The target is a bacterial DUF4019 domain-containing protein. Its binding site consists of an exposed β-strand edge and the helical segments beside it.

Target sequence: MRVKTNQKLKAFFIAMSLMAISSCSFTRGKGLAEAAVAQFHQQNNSGQFREIYNQADEEFKKTGDEAGAVKFFEAMRRKLGTVKQANQTGWYVQATPRGTLVTLNYVVEFSEGKGTEKFVFRVIEEKAELLSYRVDSPLLITK

Starting minibinder, 68 residues: DEYDSLDYVSEELTYQVEELVEEGILTEEDLEDATFYAYQESGDPTVRGYVEIPKGDKTVRGYASQIN

Backbone model:
């Protein structure tokens, strides 16, 4: 039986497409988002709040302007202090041909006490941009 | 660890989709709307994944998991 050249080319493209969506998007996307969390913590610890806002995804920026975001991060930094240790507790990755969403959950030891963080990143073309950030701690209520 | 488990889940989902295309159940066009998911919930040692591919008025699904 002869295998037509056209069929071999189609099988190759299918395999390449599937690998790009599943294997590369999962592992690479999660890794890029984790690196972005590390950078976020470094920037938070050094007071680089404008940089956090400027690097974020456009959807994040729709929730407020730069000045408002800086005030938010500054207030959180004042109440919680610096990040001393962060341990990832769960994650979720959604990959499509058009991009990848990565959700990362952490238990965090801040210098003033404990809390949790949740990050959502959009990963496109080797770049992870912050879509959503949430931090919870008893210190935000009583302090 | 979870990266090894994630690779396993990714490869298994890919194999499942490749088989469906080779069998003629799915076409290359159907894959353009595929969504791949992987996750590990807090306190769960298992990395889980699934894929959803619309096909007409139905959705074709594949599942995989690996203890981390």
């Amino acid at each position: 039986m002869r295998v037509k050249t056209n069929q071999k080319l189609k099988a190759f493209f299918i395999a390449m497409s599937l690998m790009a969506i599943s294997s590369c998007s999962f592992t690479r996307g999660k890794g890029l988002a984790e690196a972005a969390v590390a950078q976020f913590h470094q920037q938070n610890n050094s007071g680089q709040f404008r940089e956090i806002y400027n690097q974020a995804d456009e959807e994040f920026k729709k929730t407020g302007d730069e000045a408002g975001a800086v005030k938010f991060f500054e207030a959180m930094r004042r109440k919680l202090g610096t990040v001393k240790q962060a341990n990832q507790t769960g994650w979720y990755v959604q990959a499509t041909p058009r991009g990848t969403l990565v959700t990362l959950n952490y238990v965090v030891e801040f210098s003033e006490g404990k809390g949790t963080e949740k990050f959502v990143f959009r990963v496109i073309e080797e770049k992870a941009e912050l879509l959503s950030y949430r931090v919870d701690s008893p210190l935000l209520i009583t302090k | 660890d979870e990266y090894d488990s994630l690779d396993y889940v990714s490869e298994e989902l890919t194999y499942q989709v490749e088989e469906l295309v080779e069998e003629g159940i799915l076409t290359e066009e159907d894959l353009e709307d595929a969504t791949f998911y992987a996750y590990q919930e807090s306190g769960d040692p298992t990395v889980r994944g699934y894929v959803e591919i619309p096909k007409g008025d139905k959705t074709v699904r594949g599942y995989a998991s690996q203890i981390n």

All structures and outcomes below were computed with a structural model, so they are plausible predictions rather than measurements.

Initially, the binder's first strand paired with target Trp91, Val93 and Ala95, while its first helix lay across target Leu18, Ser22 and Phe26. Each step made swaps in the parent sequence, the best binder so far, and only swaps that improved its ranking were carried forward. Residues are the binder's unless identified as the target's.

## Step 1: Y3D/S10N/L13Y/T14Q

In the first helix, Tyr3 hydrogen-bonded to target Glu34, Ser10 and Thr14 bonded to target Ser22, and Leu13 had no stable partner. The variant ranked far worse. It could not be placed reliably on the target, possibly because several polar anchors changed at once.

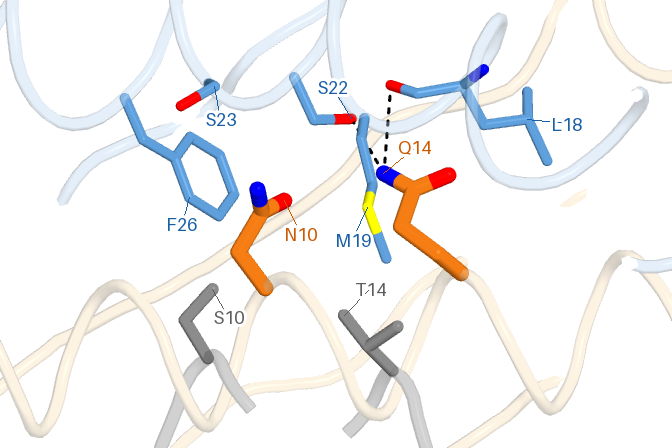
S10N and T14Q near target Leu18, Ser22 and Phe26, with old side chains gray, new ones orange and target residues blue. The close-ups each come from a single predicted structure, whose polar contacts are dashed; a bond that most other predictions lack is treated as absent in the text.

## Step 2: Y3L/L31V/D33Q/A38L

Tyr3 contacted target Thr27 and Glu34, Leu31 met target Leu18, Asp33 grazed target Arg98, and the strand's Ala38 faced target Phe26 and Trp91. A large predicted loss followed. Leu3 could not bond to target Glu34, and Ser10 lost its hydrogen bonds, perhaps because the bulkier Leu38 displaced the helix.

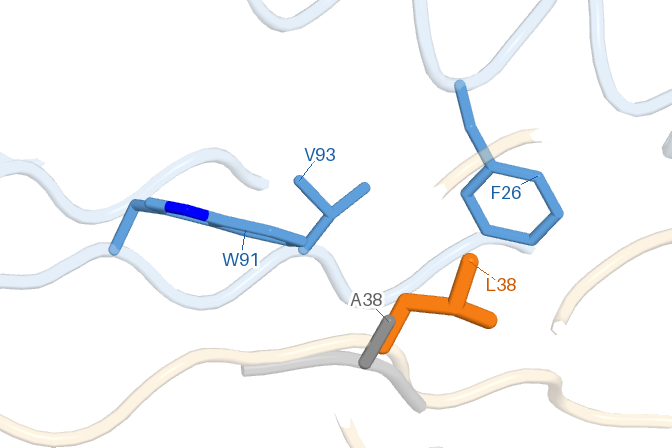
A38L beside target Phe26, Trp91 and Val93.

## Step 3: E2D/L6F

Early in the first helix, Glu2 formed a salt bridge with target Lys30, and Leu6 rested against target Phe26 and Trp91. These swaps were predicted to weaken binding greatly. Asp2 kept the bridge and Phe6 added contact with target Lys30, but Tyr3 and Ser10 each lost a hydrogen bond, suggesting that the rigid ring fitted poorly.

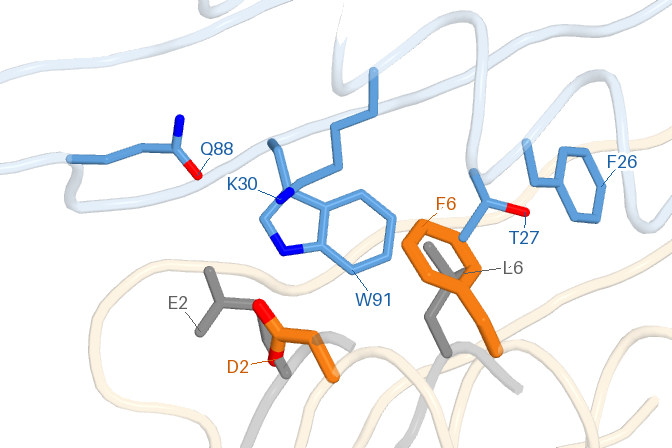
L6F and E2D near target Phe26, Lys30 and Trp91.

## Step 4: E32Y/E41D

Glu32, in the second helix, bonded through its backbone to target Arg98, and loop residue Glu41 brushed target Thr89. The ranking was essentially unchanged, and the parent sequence stayed. Tyr32 only skimmed target Pro97 and Arg98, so the lost bond probably mattered little.

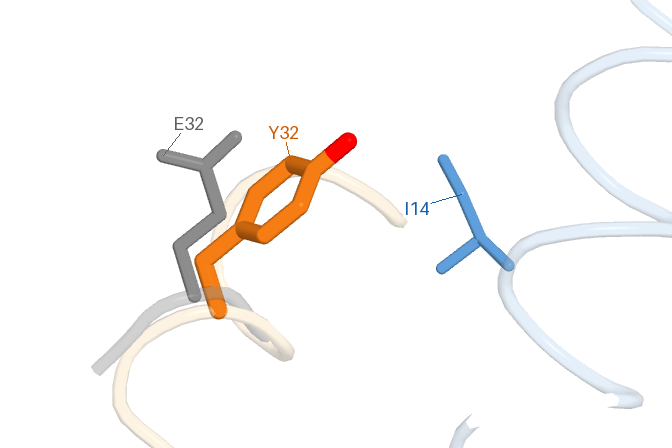
E32Y with target Ile14.

## Step 5: E28S/L31Y/A34R/E41V

The second helix met target Lys10 and Ile14 through Glu28, and target Leu18 through Leu31. Ala34 and Glu41 lay lightly against opposite ends of the target strand. By the model, this variant was much less likely to bind. Ser28 disengaged, Tyr31 left target Leu18, and Ser10 lost contacts, consistent with both helices loosening.

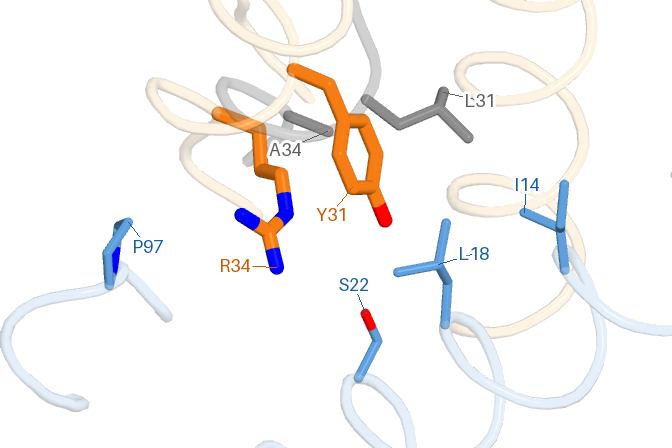
A34R and L31Y near target Ile14, Leu18, Ser22 and Pro97.

## Step 6: E28Q/Q40F

Glu28 lay against target Lys10 and Ile14, while strand residue Gln40 held target Trp91 through backbone and side chain. The pair ranked far worse. Gln28 had no lasting contact, and Phe40 kept the strand pairing but could not supply the side-chain hydrogen bond. Either loss may have been responsible.

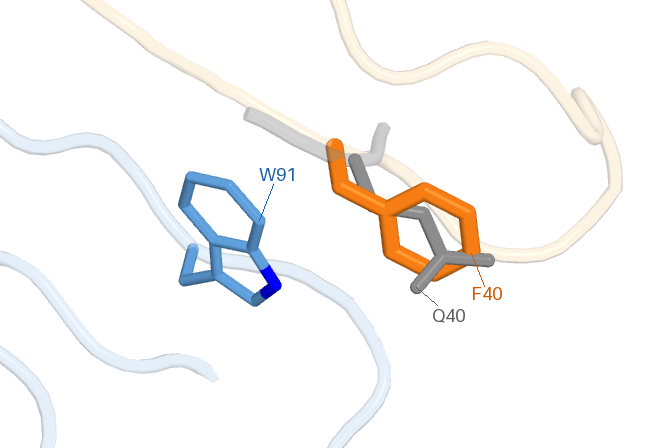
Q40F beside target Trp91.

## Step 7: L6Q/E32Y

Leu6 bridged target Phe26 and Trp91, and Glu32 bonded to target Arg98. The result was a predicted loss. Gln6 no longer touched target Phe26, and Tyr3 lost its hydrogen bond. Since E32Y was tolerated in step 4, the likelier cause was a polar amide facing aromatic rings.

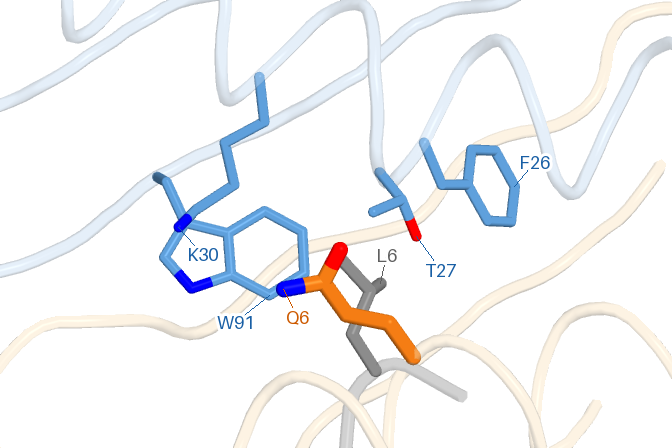
L6Q near target Phe26, Thr27, Lys30 and Trp91.

## Step 8: Y37F/Q40E

On the strand, Tyr37 covered target Tyr92 and Gln94, and Gln40 bonded to target Trp91. Binding was predicted to weaken. Both replacements kept these contacts, which therefore do not explain the result, although Glu28 slipped off target Lys10.

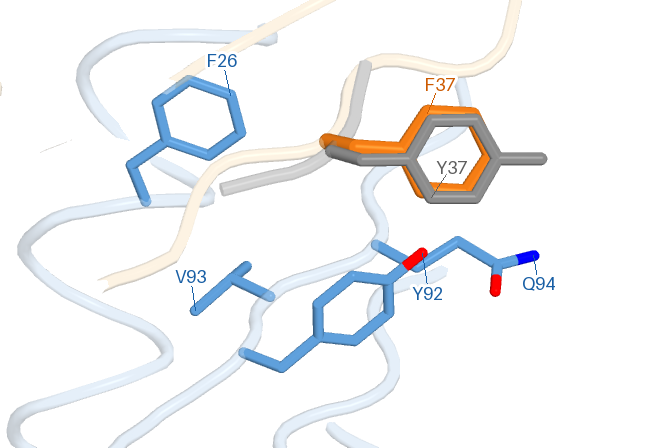
Y37F beside target Tyr92 and Gln94.

## Step 9: Y37F/A38E

Tyr37 lay on target Tyr92 and Gln94, while Ala38 pointed toward target Phe26 and Trp91. This combination ranked worse. Local contacts persisted, but Ser10 lost its hydrogen bonds. A carboxylate probably suited the aromatic patch poorly, though Y37F may have contributed.

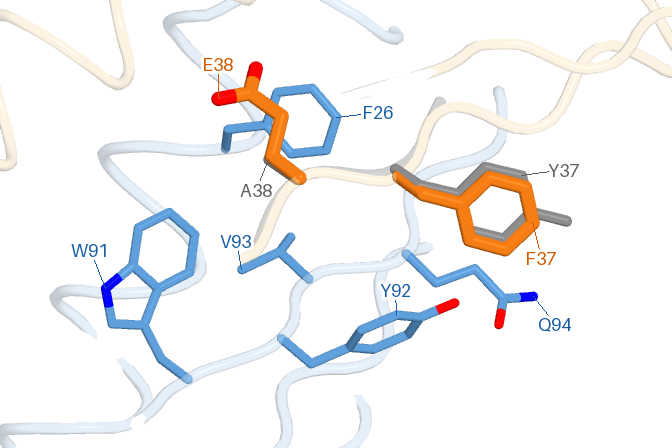
A38E and Y37F with target Phe26, Trp91, Tyr92 and Gln94.

## Step 10: Y3F/L13D/A38L/Q40R

Tyr3 bonded to target Glu34, Ala38 and Gln40 both touched target Trp91, and Leu13 lacked a steady partner. The predicted loss was large. No dependable binding arrangement emerged, so removal of the Tyr3 hydroxyl and crowding along the strand remain only possible causes.

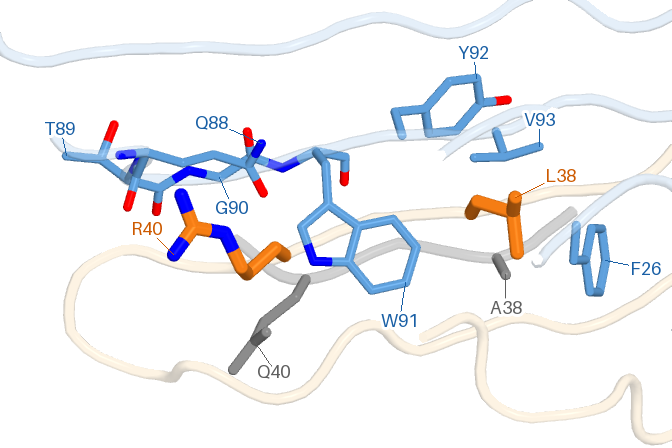
A38L and Q40R laid onto the parent sequence's pose, near target Phe26 and Trp91.

## Step 11: S10F/E18N/S42A/G62V

Ser10 bonded to target Ser22 and Ser23, Glu18 grazed target Ala15 and Leu18, Ser42 touched target Thr89, and Gly62 made no stable contact. The model judged the variant less likely to bind. Ala42 gained a backbone bond to target Thr89, but Phe10 formed no hydrogen bonds, and Thr14 and Val17 left target Leu18. The ring may have lifted the helix.

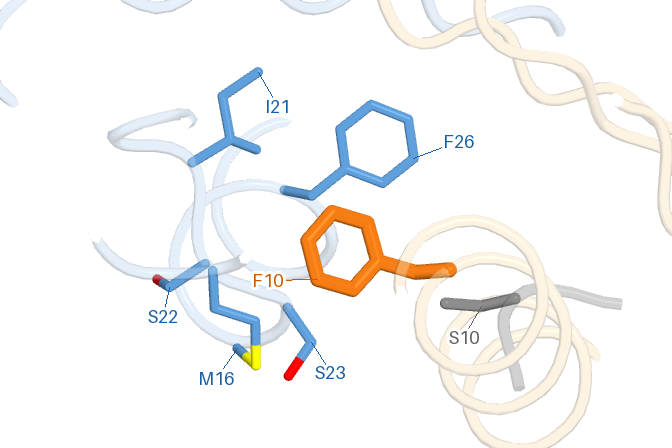
S10F near target Ser22, Ser23 and Phe26.

## Step 12: L6F/E28P/L31F/Y37F

Leu6 touched target Phe26 and Trp91, Glu28 target Lys10 and Ile14, Leu31 target Leu18, and Tyr37 target Tyr92 and Gln94. Together the swaps ranked far worse. The phenylalanines kept those partners, but Pro28 lost target Lys10 and Ser10 lost its hydrogen bonds. Added bulk or a helical proline could have distorted the fit.

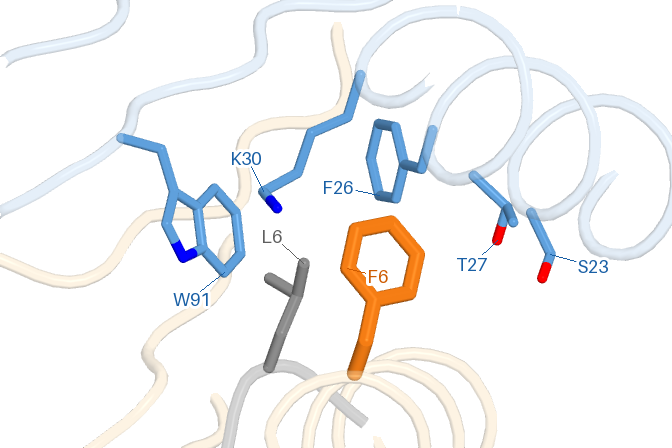
L6F beside target Phe26 and Trp91.

## Step 13: V21L/A38E

Val21, in the first helix, just reached target Ile14, and Ala38 sat against target Phe26 and Trp91. Weaker binding was predicted. Leu21 made only glancing contacts, and Ser10 lost its bonds as in step 9, implicating the shared Glu38.

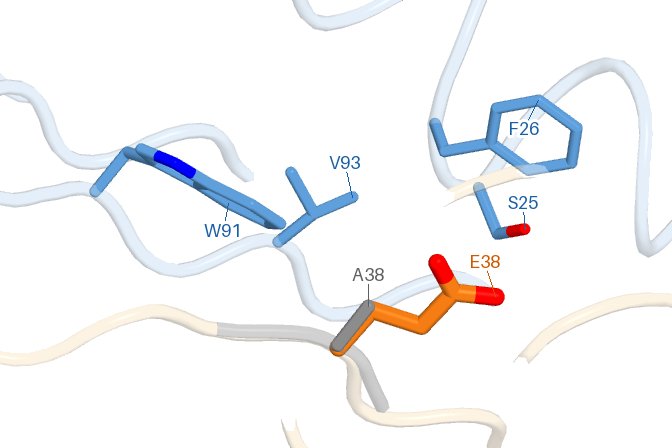
A38E near target Ser25, Phe26, Trp91 and Val93.

## Step 14: Y3T/L31V/T35L/A38M

Tyr3 engaged target Thr27 and Glu34, Leu31 target Leu18, Thr35 target Gln94 and Thr96, and Ala38 the aromatic patch. Binding became much less likely, by the model. Thr3 lost target Glu34 and Leu35 lost target Gln94. Leu6 and Ser10 came off target Phe26, perhaps pushed aside by Met38.

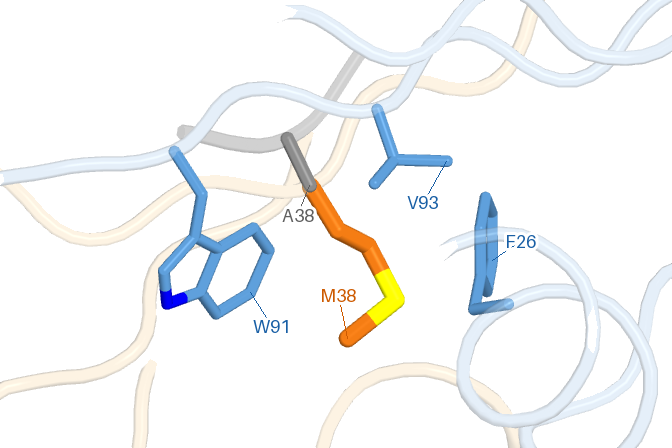
A38M beside target Phe26, Trp91 and Val93.

## Step 15: F36M/A38F

Strand residue Phe36 nestled among target Leu18, Ile21, Ser22 and Phe26, with Ala38 against target Phe26 and Trp91. These swaps brought a large predicted loss. Strand pairing survived and Phe38 added packing with target Val93, but the Met36 side chain retained only target Ile21. Relocating the ring apparently did not replace its original packing.

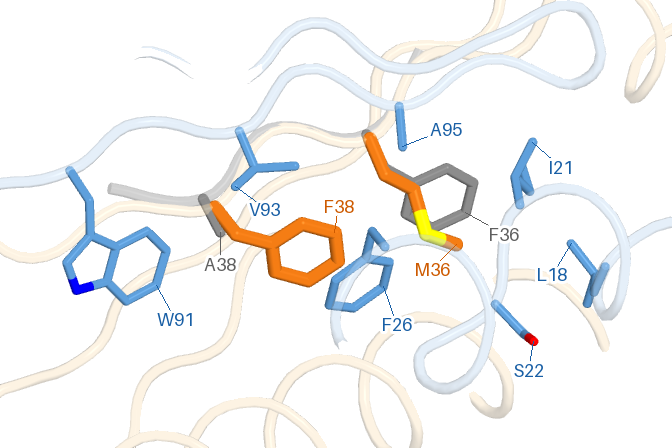
F36M and A38F among target Leu18, Ile21, Phe26 and Trp91.

## Step 16: Y3W/L6F/A34L/A38L

Tyr3 contacted target Thr27 and Glu34, Leu6 and Ala38 shared target Phe26 and Trp91, and Ala34 skimmed target Ala95 to Pro97. Enlarging all four ranked far worse. Trp3 found no stable partner and Ser10 lost its bonds, suggesting an overfilled interface.

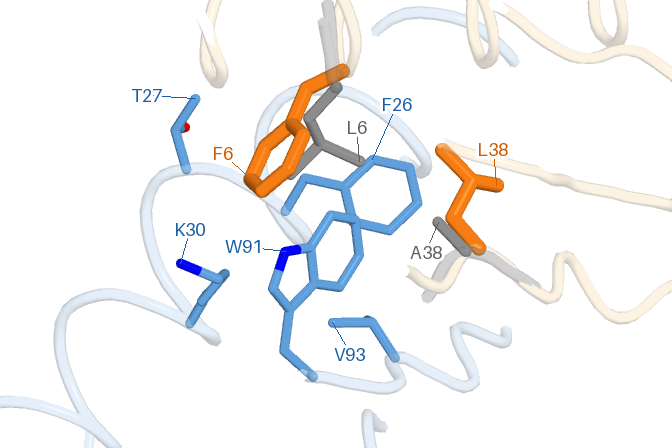
A38L and L6F around target Phe26 and Trp91.

## Step 17: L6M/S10E

Leu6 rested on target Phe26 and Trp91, and Ser10 bonded to target Ser22 and Ser23. The pair was predicted to strengthen binding and entered the parent sequence. Met6 kept both aromatic partners and added target Thr27 and Lys30. Glu10 now touched target Ser25 and bonded to the backbone of target Phe26, a residue that Leu13 also reached.

Flexible, nonpolar methionine may fit where phenylalanine and glutamine did not, and the new bond may have offset those lost around target Ser22. Neither swap was tested alone.

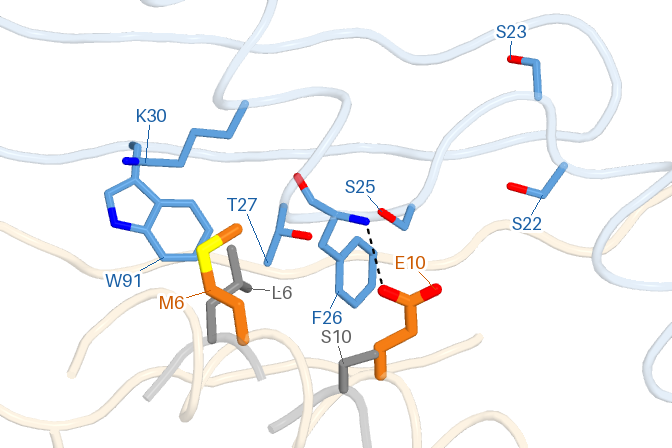
L6M and S10E with target Ser25, Phe26, Thr27, Lys30 and Trp91.

## Step 18: E2V/E22A/E32D/Y39V

Glu2 paired with target Lys30 and touched target Trp91, but sat near the like-charged target Glu34. Glu22 grazed target Gln7, Lys10 and Ile14, Glu32 bonded to target Arg98, and Tyr39 lay on target Tyr92. A predicted gain resulted, and all four swaps were kept.

The binder shifted, with Val2 against target Trp91 and Gln40 regaining a hydrogen bond to it. Asp32 and Val39 preserved their predecessors' contacts, while Ala22 had none. Relief of charge repulsion may have outweighed the lost salt bridge, and valine's preference for strands may have helped at position 39, but the contributions were not separated.

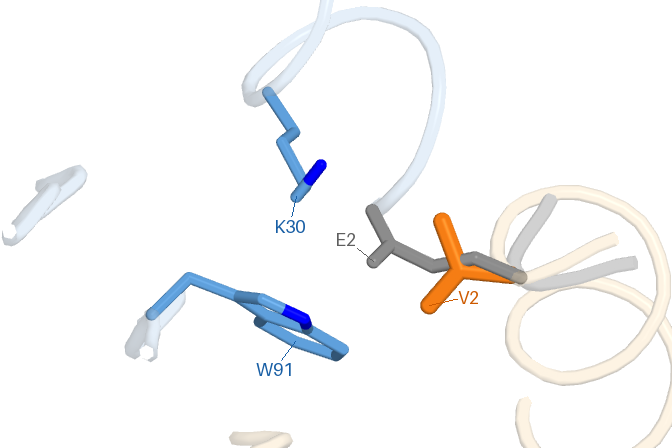
E2V near target Lys30 and Trp91, with the old binder laid onto the new pose.

## Step 19: E10R/L13F

Glu10 bonded to the backbone of target Phe26, and Leu13 leaned on the same residue. The variant ranked far worse and was dropped. The binder moved, leaving Arg10 on target Ser22, Phe13 without a steady partner and Met6 off target Thr27. Arginine probably could not replace glutamate as a hydrogen-bond acceptor, though the lost Leu13 packing may also have mattered.

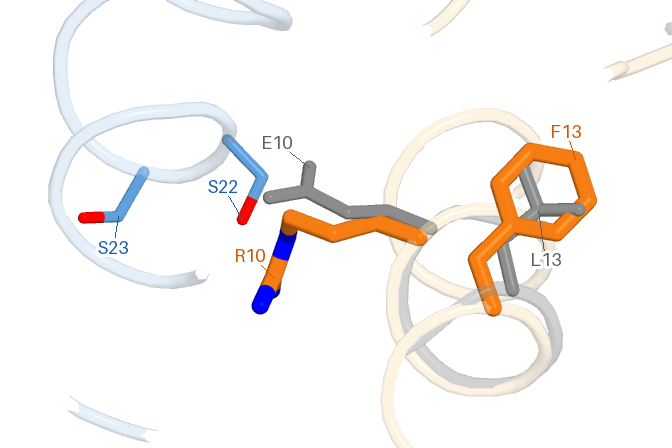
E10R and L13F near target Ser22 and Ser23, with the old binder laid onto the new pose.

## The resulting design

The best design came from step 18. It carried E2V/L6M/S10E/E22A/E32D/Y39V, ranked better than the start and had a confidently predicted interface.

Final sequence: DVYDSMDYVEEELTYQVEELVAEGILTEEDLDDATFYAVQESGDPTVRGYVEIPKGDKTVRGYASQIN

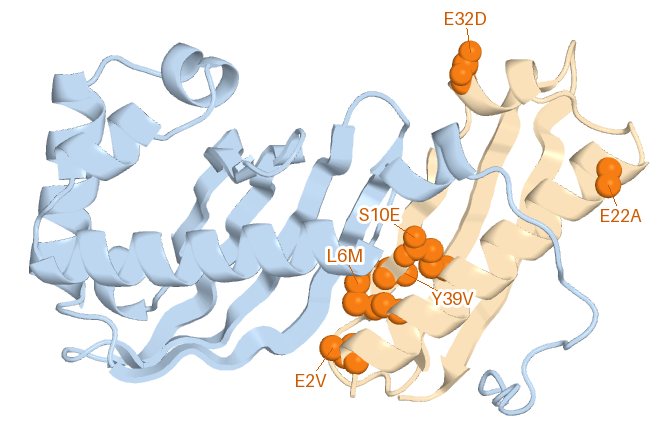
The final complex, with the target pale blue, the binder pale orange and side chains changed from the start as orange spheres.

The predictions favor a binder that pairs with the target's strand edge through positions 36, 38 and 40 while covering target Phe26 and Trp91. On that strand they favor aromatic Phe36 and Tyr37, small Ala38 and neutral, hydrogen-bonding Gln40. On the helix they favor uncharged Val2, Tyr3 to reach target Glu34, flexible nonpolar Met6, and Glu10 with Leu13 against target Phe26. Position 32 appears tolerant.

They disfavor bulk or charge at position 38, a ring or polar amide at 6, and phenylalanine or arginine at 10, as well as replacing Tyr3, Glu28 or Leu31. Because every step combined swaps, these preferences for individual positions remain inferences.